# Binder variants against a response regulatory domain-containing protein

The target was a response regulatory domain-containing protein.

Target sequence: MKVLWVEDHAPVRDMLAIAADKAARSRVQVDLVLAPTLMAAESRLRLERFDLVVLDLGLPDSIDPDMTIARIANMGKYRIAVVSSMDTRDQAVEAALRCGANIHPEAIFKAGLPFNRFIQRPDSFEDFLMDLMPTAADTPAMRVRAA

Starting binder sequence: SSLEEQVRLLDELEEIILANSEEQYKKLARRFFRDLKEYMRDKHAKGEVNEQYRNEVQTWLQIFEGFNLLAGLDPEDFKEFVKRFYS

A model of the two together, with the target as the first chain:
């Protein structure tokens, strides 16, 4: 899978990069691209195909949550998920759903991200991302789900 | 806990994490501890100790839980740190 994760908080981006490196060393199939701003994300979306776009809200170049989601949703048919510390994250996802966006119905609280689990068990990072994407019927995988 | 006590606890955690971390993580950890302490001081000076501040500090603590693990330190010790941090 190929994921664009938009996150302006550099320590969060660095920890995500460590998690992706641990996954790659364990041959877990996560291709993670990090973007620090909405403009950087839009540039990558024009150049590459992504299965999932993970959006932070309150980005330095896009502070309105509804406009942030709308700008990405209007660029293509990728799955969107929100990971944010903002109080309004749930309301923004709900509004986007009402507008027909292809968005994961639950906003994820950024402070709830289990970085320790992603580092300790790299397959848990892939599982987290897969739960945000279409089901196995939409992306048939030969992966065994056994423990 | 007061700001001064929270910073003192972060200094203690930083010392332990750096003493046990692989070299590749030390520079990053030093920067993150510095940046959190600067963030906390700035928000306290501006009177902006609000819900956004608390959410941001919580995000930072998740990152430090990651460094605690990368340093090979006991996760239960980190949970005790968090209890003291918010006591």
């Amino acid at each position: 899978m190929k994921v664009l994760w938009v996150e302006d908080h550099a320590p969060v981006r660095d920890m995500l990069a460590i998690a992706a490196d641990k996954a790659a060393r364990s041959r877990v199939q996560v291709d993670l691209v990090l973007a620090p701003t909405l403009m950087a994300a839009e540039s990558r979306l024009r150049l590459e195909r992504f299965d999932l776009v993970v959006l932070d809200l309150g980005l330095p170049d896009s502070i309105d949550p509804d406009m942030t989601i709308a700008r990405i949703a209007n660029m293509g048919k990728y799955r969107i998920a929100v990971v944010s510390s903002m109080d309004t994250r749930d309301q923004a996802v709900e509004a986007a759903l009402r507008c027909g966006a292809n968005i994961h119905p639950e906003a994820i609280f950024k402070a709830g991200l289990p970085f320790n689990r992603f580092i300790q068990r790299p397959d848990s990072f892939e599982d987290f991302l897969m739960d945000l994407m279409p089901t196995a019927a939409d992306t048939p995988a030969m992966r065994v789900r056994a423990a | 806990s007061s700001l001064e006590e929270q910073v003192r606890l972060l200094d203690e955690l930083e010392e332990i994490i750096l003493a046990n971390s692989e070299e590749q993580y030390k520079k990053l950890a030093r920067r993150f501890f510095r940046d959190l302490k600067e963030y906390m001081r700035d928000k306290h000076a501006k009177g902006e100790v609000n819900e956004q501040y608390r959410n941001e500090v919580q995000t930072w603590l998740q990152i430090f839980e990651g460094f605690n693990l990368l340093a090979g330190l006991d996760p239960e010790d980190f949970k005790e740190f968090v209890k003291r941090f918010y006591s």

All structures and binding outcomes described here were predicted by computation rather than measured.

## E65L

Introducing E65L produced no appreciable shift in predicted binding. Binder E65, on helix 3, lay against target N116, and leucine kept that contact, suggesting that it did not depend on charge. A hydrogen bond from binder Q62 to the backbone of target A111 was lost without evident cost. The starting sequence remained the working design.

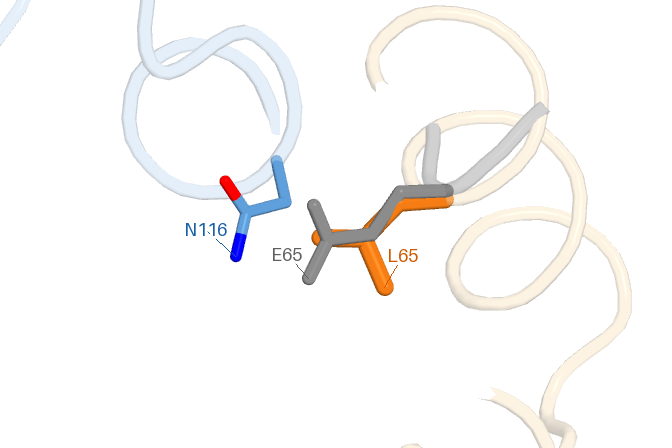
E65L beside target N116, with the old side chain in gray, the new one in orange and the target in blue. These views use one predicted model apiece and draw its polar contacts as dashes; the text goes by what most predictions agree on, which may be fewer bonds.

## E65Q

In a word, the predicted effect of E65Q was neutral. Glutamine preserved the shape of glutamate without its charge and also rested against target N116. With acidic, neutral polar and hydrophobic side chains faring alike, binder position 65 appeared permissive. The mutation was not retained.

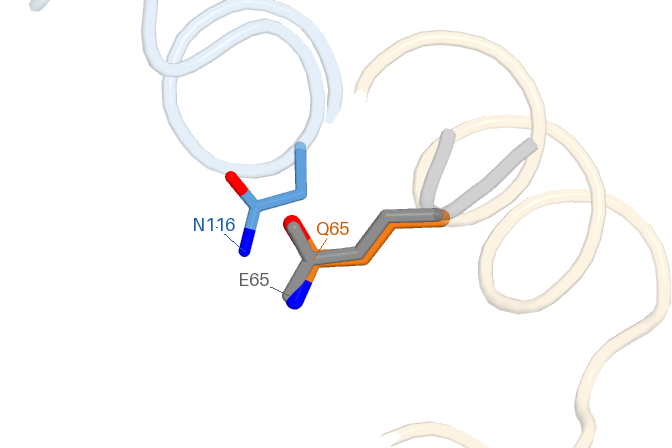
E65Q beside target N116.

## E51D

According to the prediction, the E51D variant bound about as well as the working design. Binder E51, on helix 3, touched target D87, placing like charges close together. The shorter aspartate withdrew from direct contact but left its negative charge nearby, so any repulsion probably persisted. E51 was kept.

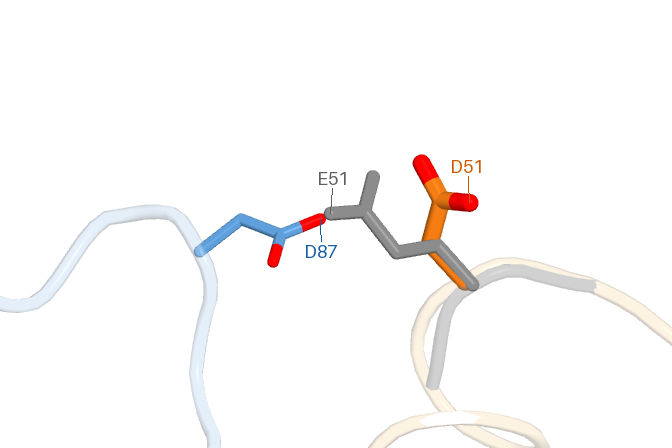
E51D beside target D87.

## F32R+E56F

The predicted binding outlook for F32R+E56F was negative. In the working design, F32 on helix 2 lay against target P11 and D14, while E56 on helix 3 formed a hydrogen bond with target H9. The variant could not be placed reliably on the target, so its contacts were unknown. A charge beside the nonpolar proline ring or the loss of a polar partner for the histidine might have been responsible, but the mutations were not tested separately. Neither was retained.

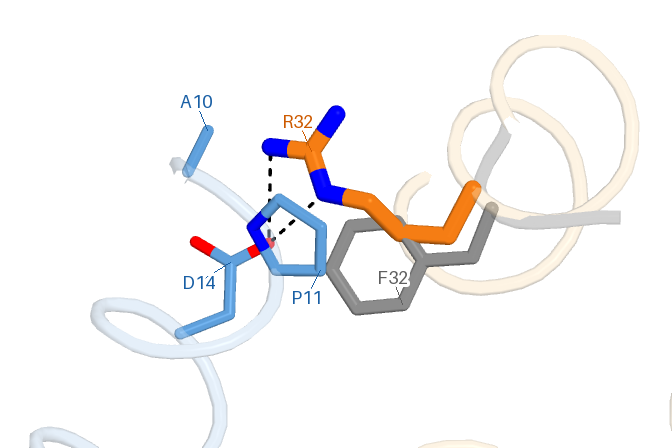
F32R with target A10, P11 and D14.

## Y25R

On computed assessment, Y25R appeared to hurt binding severely. The aromatic ring of binder Y25, on helix 2, had rested on target I18, whereas the arginine variant had no dependable binding arrangement. A flexible, charged side chain was probably a poor substitute for a ring covering a hydrophobic residue. Y25 was kept.

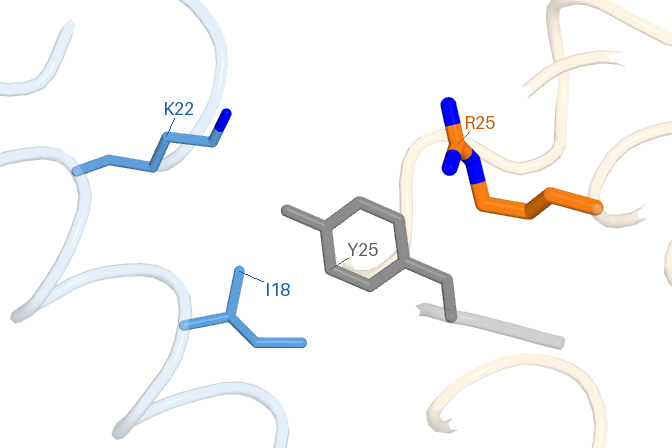
Y25R, laid onto the earlier design's pose, with target I18 and K22.

## W60N

Versus the working design, the W60N variant was predicted to be much the stronger binder. Binder W60, on helix 3, had contacted target P11, while asparagine made no persistent target contact in this design. Elsewhere, binder L70 gained contact with target M15. Binder F32 lost contact with target D14, and the hydrogen bonds from binder E56 to target H9 and from binder Q62 to the backbone of target A111 disappeared.

These changes did not readily explain so large a gain. One possibility was that the bulky tryptophan had hindered the seating of helix 3. W60N was carried into the working design.

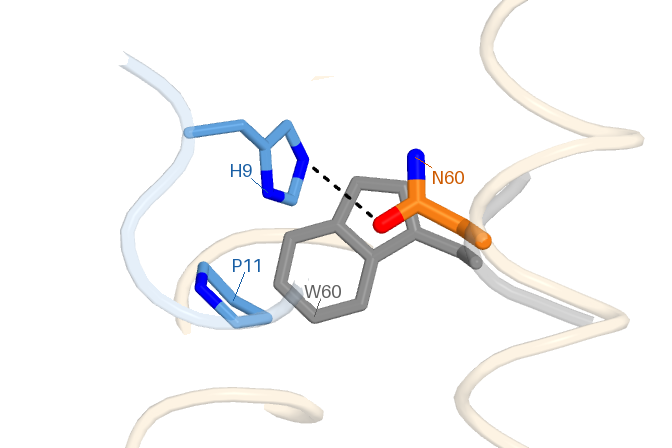
W60N with target H9 and P11.

## Q52W+Q62L

Introducing Q52W+Q62L, both on helix 3, brought a decline in predicted binding. Binder Q52 had only grazed the target loop residues S85, M86 and D87, and tryptophan merely brushed S85 and M86. Leucine at binder position 62 kept the contact with target A111. Binder T59 lost its contact with A111, and binder E51 no longer sat near the like charge of target D87.

Both mutations replaced a polar amide with a hydrophobic group without gaining new packing, which may have been unfavorable beside these target residues. Their separate effects were unresolved, and the pair was discarded.

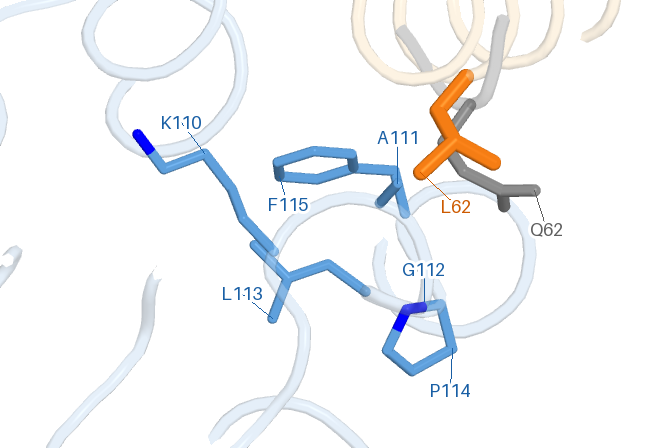
Q62L with target residues K110 through F115.

## F67K

Put briefly, predicted binding with F67K was far worse. Binder F67, on helix 3, had lain against target M15, a favorable pairing of an aromatic ring with a pliable, sulfur-containing side chain. With lysine, no trustworthy complex was obtained. The mutation probably removed hydrophobic packing and placed a charge where it could not be well solvated. F67 was kept.

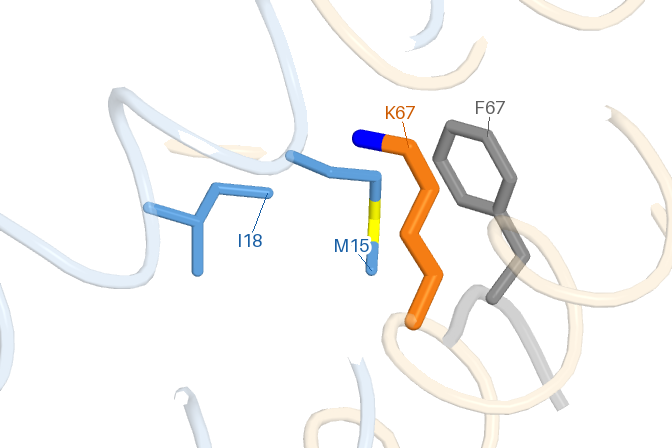
F67K with target M15 and I18.

## L70V

According to the prediction, the L70V variant bound far more weakly than the working design. Binder L70, on helix 3, had reached target M15, I18 and I119, bridging hydrophobic residues distant in the target sequence. The placement of the valine variant was uncertain. Hydrophobic character alone therefore seemed insufficient: valine is shorter and less favorable in a helix, and either property could have mattered. L70 was kept.

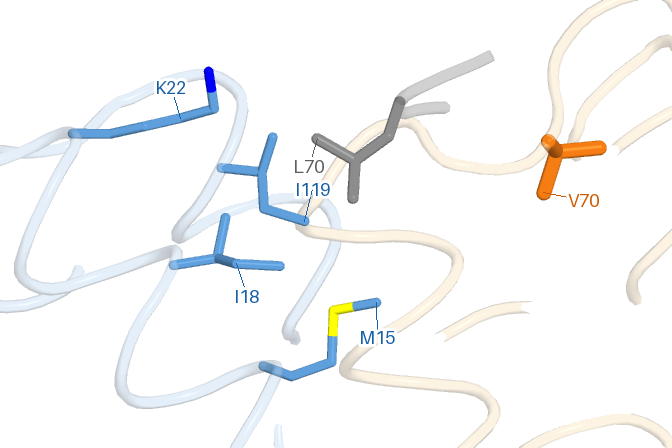
L70V, laid onto the earlier design's pose, with target M15, I18, K22 and I119.

## L28Y+L70W

The computed binding outlook for L28Y+L70W was strongly negative. Binder L28, on helix 2, had contacted target D14, while L70 occupied the patch formed by target M15, I18 and I119. With both leucines replaced by larger aromatic residues, the binder had no reliable position on the target. Crowding was plausible and, together with L70V, would fit a narrow shape requirement at position 70, although L28Y could also have caused the loss. Neither mutation was retained.

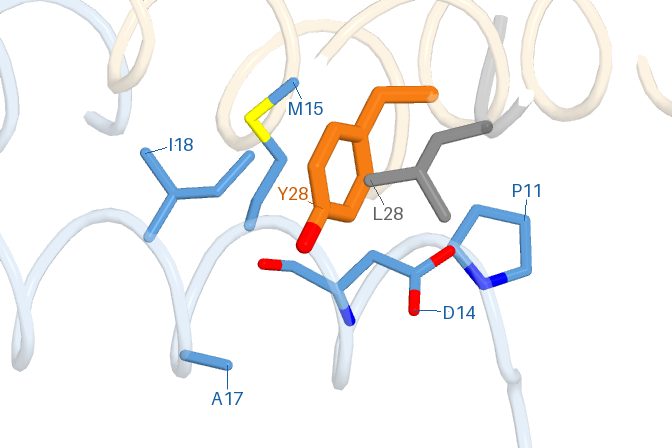
L28Y, laid onto the earlier design's pose, with target P11, D14, M15, A17 and I18.

## F32A

In the modelled comparison, F32A appeared to help binding greatly. Alanine at this helix 2 position still touched target P11, as phenylalanine had, and binder Q62 lost its close contact with target A111. The contacts alone did not account for the improvement.

As with W60N, however, a large aromatic residue facing target P11 had been replaced by a smaller one, suggesting that this proline left little room for bulk. The earlier decline with the long arginine of F32R+E56F was compatible with that reading. F32A joined W60N in the working design.

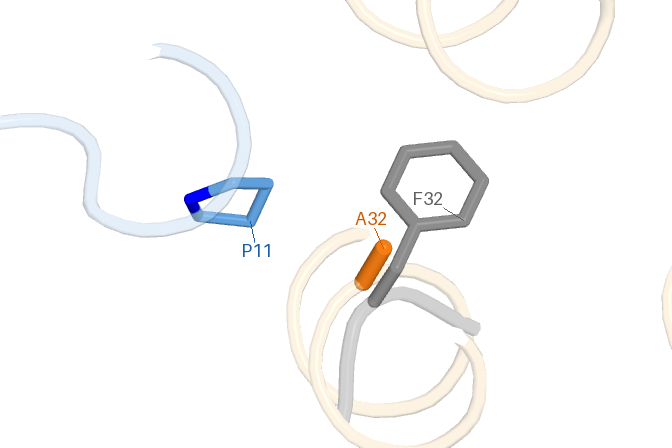
F32A beside target P11.

## G66D+L69H

Versus the working design, the G66D+L69H variant was expected to be much the weaker binder. On helix 3, binder G66 had only skimmed target M15 and I119, whereas aspartate pressed against target M15 and F115 and formed a hydrogen bond with the N116 backbone. Binder L69 had contacted target N116, I119 and Q120. Histidine kept N116 and Q120 and added a hydrogen bond to the latter, but lost I119.

Other contacts shifted as well. Binder E51, Q58 and Q62 gained contact with target D87, F109 and A111, respectively. Binder T59 lost its hydrogen bond to the target A111 backbone, and binder E65 and L70 parted from target N116 and I18, respectively. Burying a carboxylate against hydrophobic residues may have outweighed the new hydrogen bonds, but neither mutation was isolated. Both were discarded.

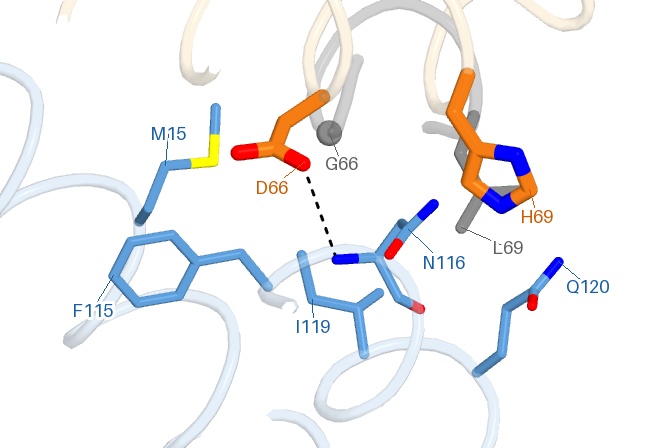
G66D+L69H with target M15, F115, N116, I119 and Q120.

## T59E

Introducing T59E left predicted binding essentially unchanged. Binder T59, on helix 3, had contacted target K110 and A111, with hydrogen bonds to S85 and the A111 backbone. Glutamate kept all but the backbone bond, and added a salt bridge to target K110, a hydrogen bond to H9 and contact with V12. It also approached the like charge of target E7, while binder L70 lost contact with target M15. Repulsion and the cost of desolvating a charge may have offset the added interactions. T59 was kept.

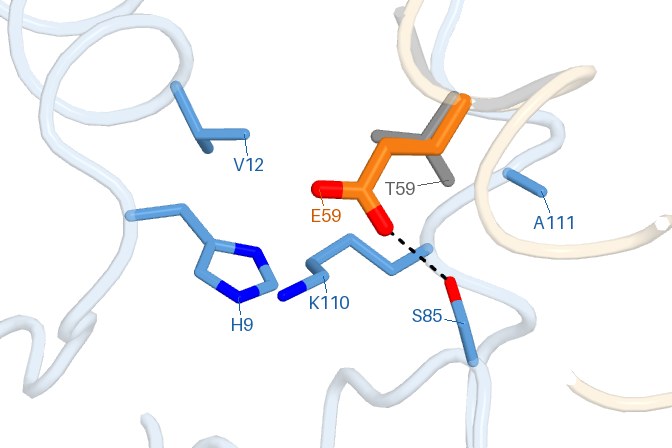
T59E with target H9, V12, S85, K110 and A111.

## E56D+Q62N

In a word, predicted binding with E56D+Q62N was better. Both mutations shortened a helix 3 side chain while preserving its functional group. Binder E56 had lightly touched target H9 and S85, and aspartate only brushed S85. Binder Q62 had made glancing contact with target A111, L113 and F115, whereas asparagine formed hydrogen bonds with the backbones of A111 and L113 and settled against F115.

Binder Q52 also gained contact with target S85. Binder T59 lost its hydrogen bond to S85 and its packing against target A111, and binder L69 lost target I119. A closer fit of the shorter amide to the target backbone was a plausible explanation, although E56D may also have contributed. Both mutations were carried forward.

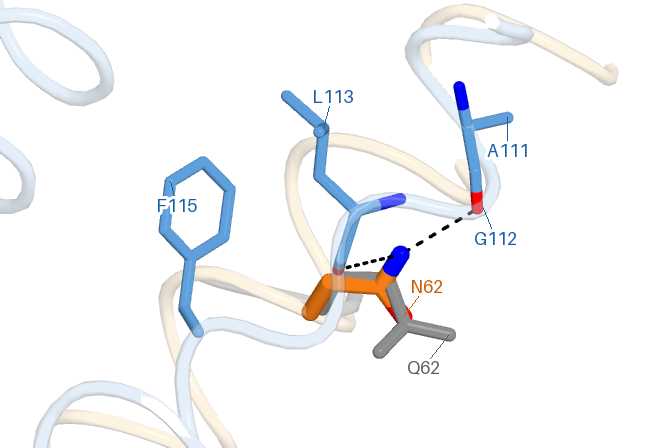
Q62N with target A111, G112, L113 and F115.

## R8K

According to the prediction, the R8K variant bound much as the working design did. Binder position 8 lay on helix 1, where neither arginine nor lysine made sustained contact with the target, so a charge-preserving exchange probably mattered little. The hydrogen bond from binder T59 to the target A111 backbone was lost with no apparent penalty. The mutation was not retained.

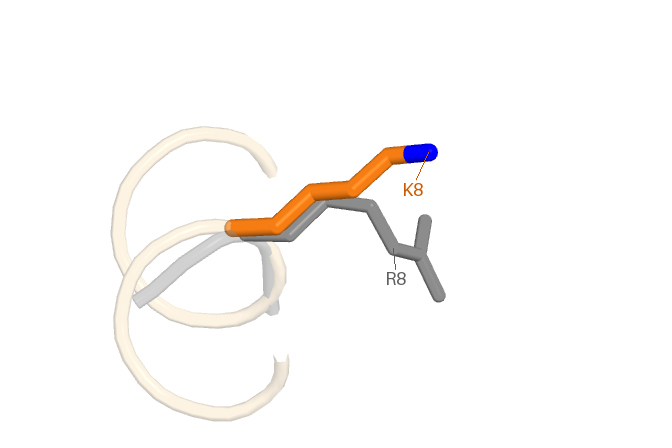
R8K, with no target residue close enough to be drawn.

## R31E

The predicted binding outlook for R31E was neutral. Binder R31, on helix 2, had formed a salt bridge with target D14, and glutamate replaced it with a pairing of like charges. The contact of binder Q52 with target S85 was also lost, as was a hydrogen bond that binder N60 had by then formed with target H9. These contacts did not explain the unchanged outcome, though the salt bridge may simply have contributed little. R31 was kept.

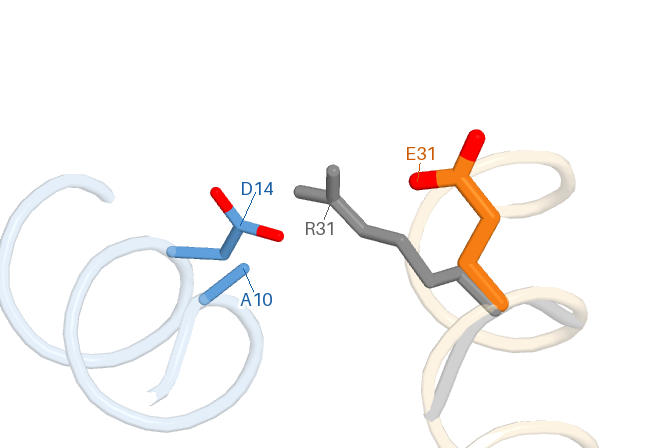
R31E with target A10 and D14.

## F32A+E56D+W60N+Q62N

The best design overall carried F32A+E56D+W60N+Q62N. It was predicted to bind far better than the starting design, and its interface was modelled with confidence.

Final binder sequence: SSLEEQVRLLDELEEIILANSEEQYKKLARRAFRDLKEYMRDKHAKGEVNEQYRNDVQTNLNIFEGFNLLAGLDPEDFKEFVKRFYS

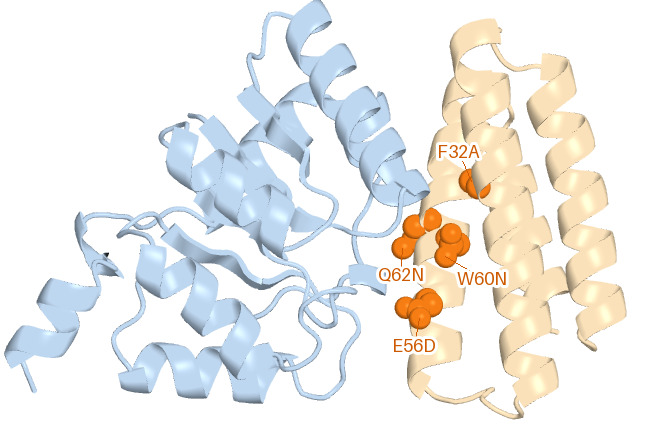
The whole final complex, with the target in pale blue, the binder in pale orange and the side chains that differ from the start as orange spheres.

The predictions favored hydrophobic coverage of target M15, I18 and I119, supplied by aromatic residues at binder positions 25 and 67 and leucine at position 70. Binder I63, which was not varied, extended this coverage to target P11, V12 and F115. Near target P11, the largest gains came from smaller side chains, alanine at binder position 32 and asparagine at 60. Short polar residues were favored as a pair at binder positions 56 and 62, with N62 engaging the backbone of target A111 and L113. Binder positions 8, 31, 51, 59 and 65 tolerated the substitutions tried, and salt bridges offered no evident advantage.

The predictions argued against positive charge at binder positions 25 and 67, valine at 70, and large aromatic residues at 32 and 60. The combinations F32R+E56F, Q52W+Q62L, L28Y+L70W and G66D+L69H were also disfavored, which suggested caution in adding bulk or buried charge along this interface.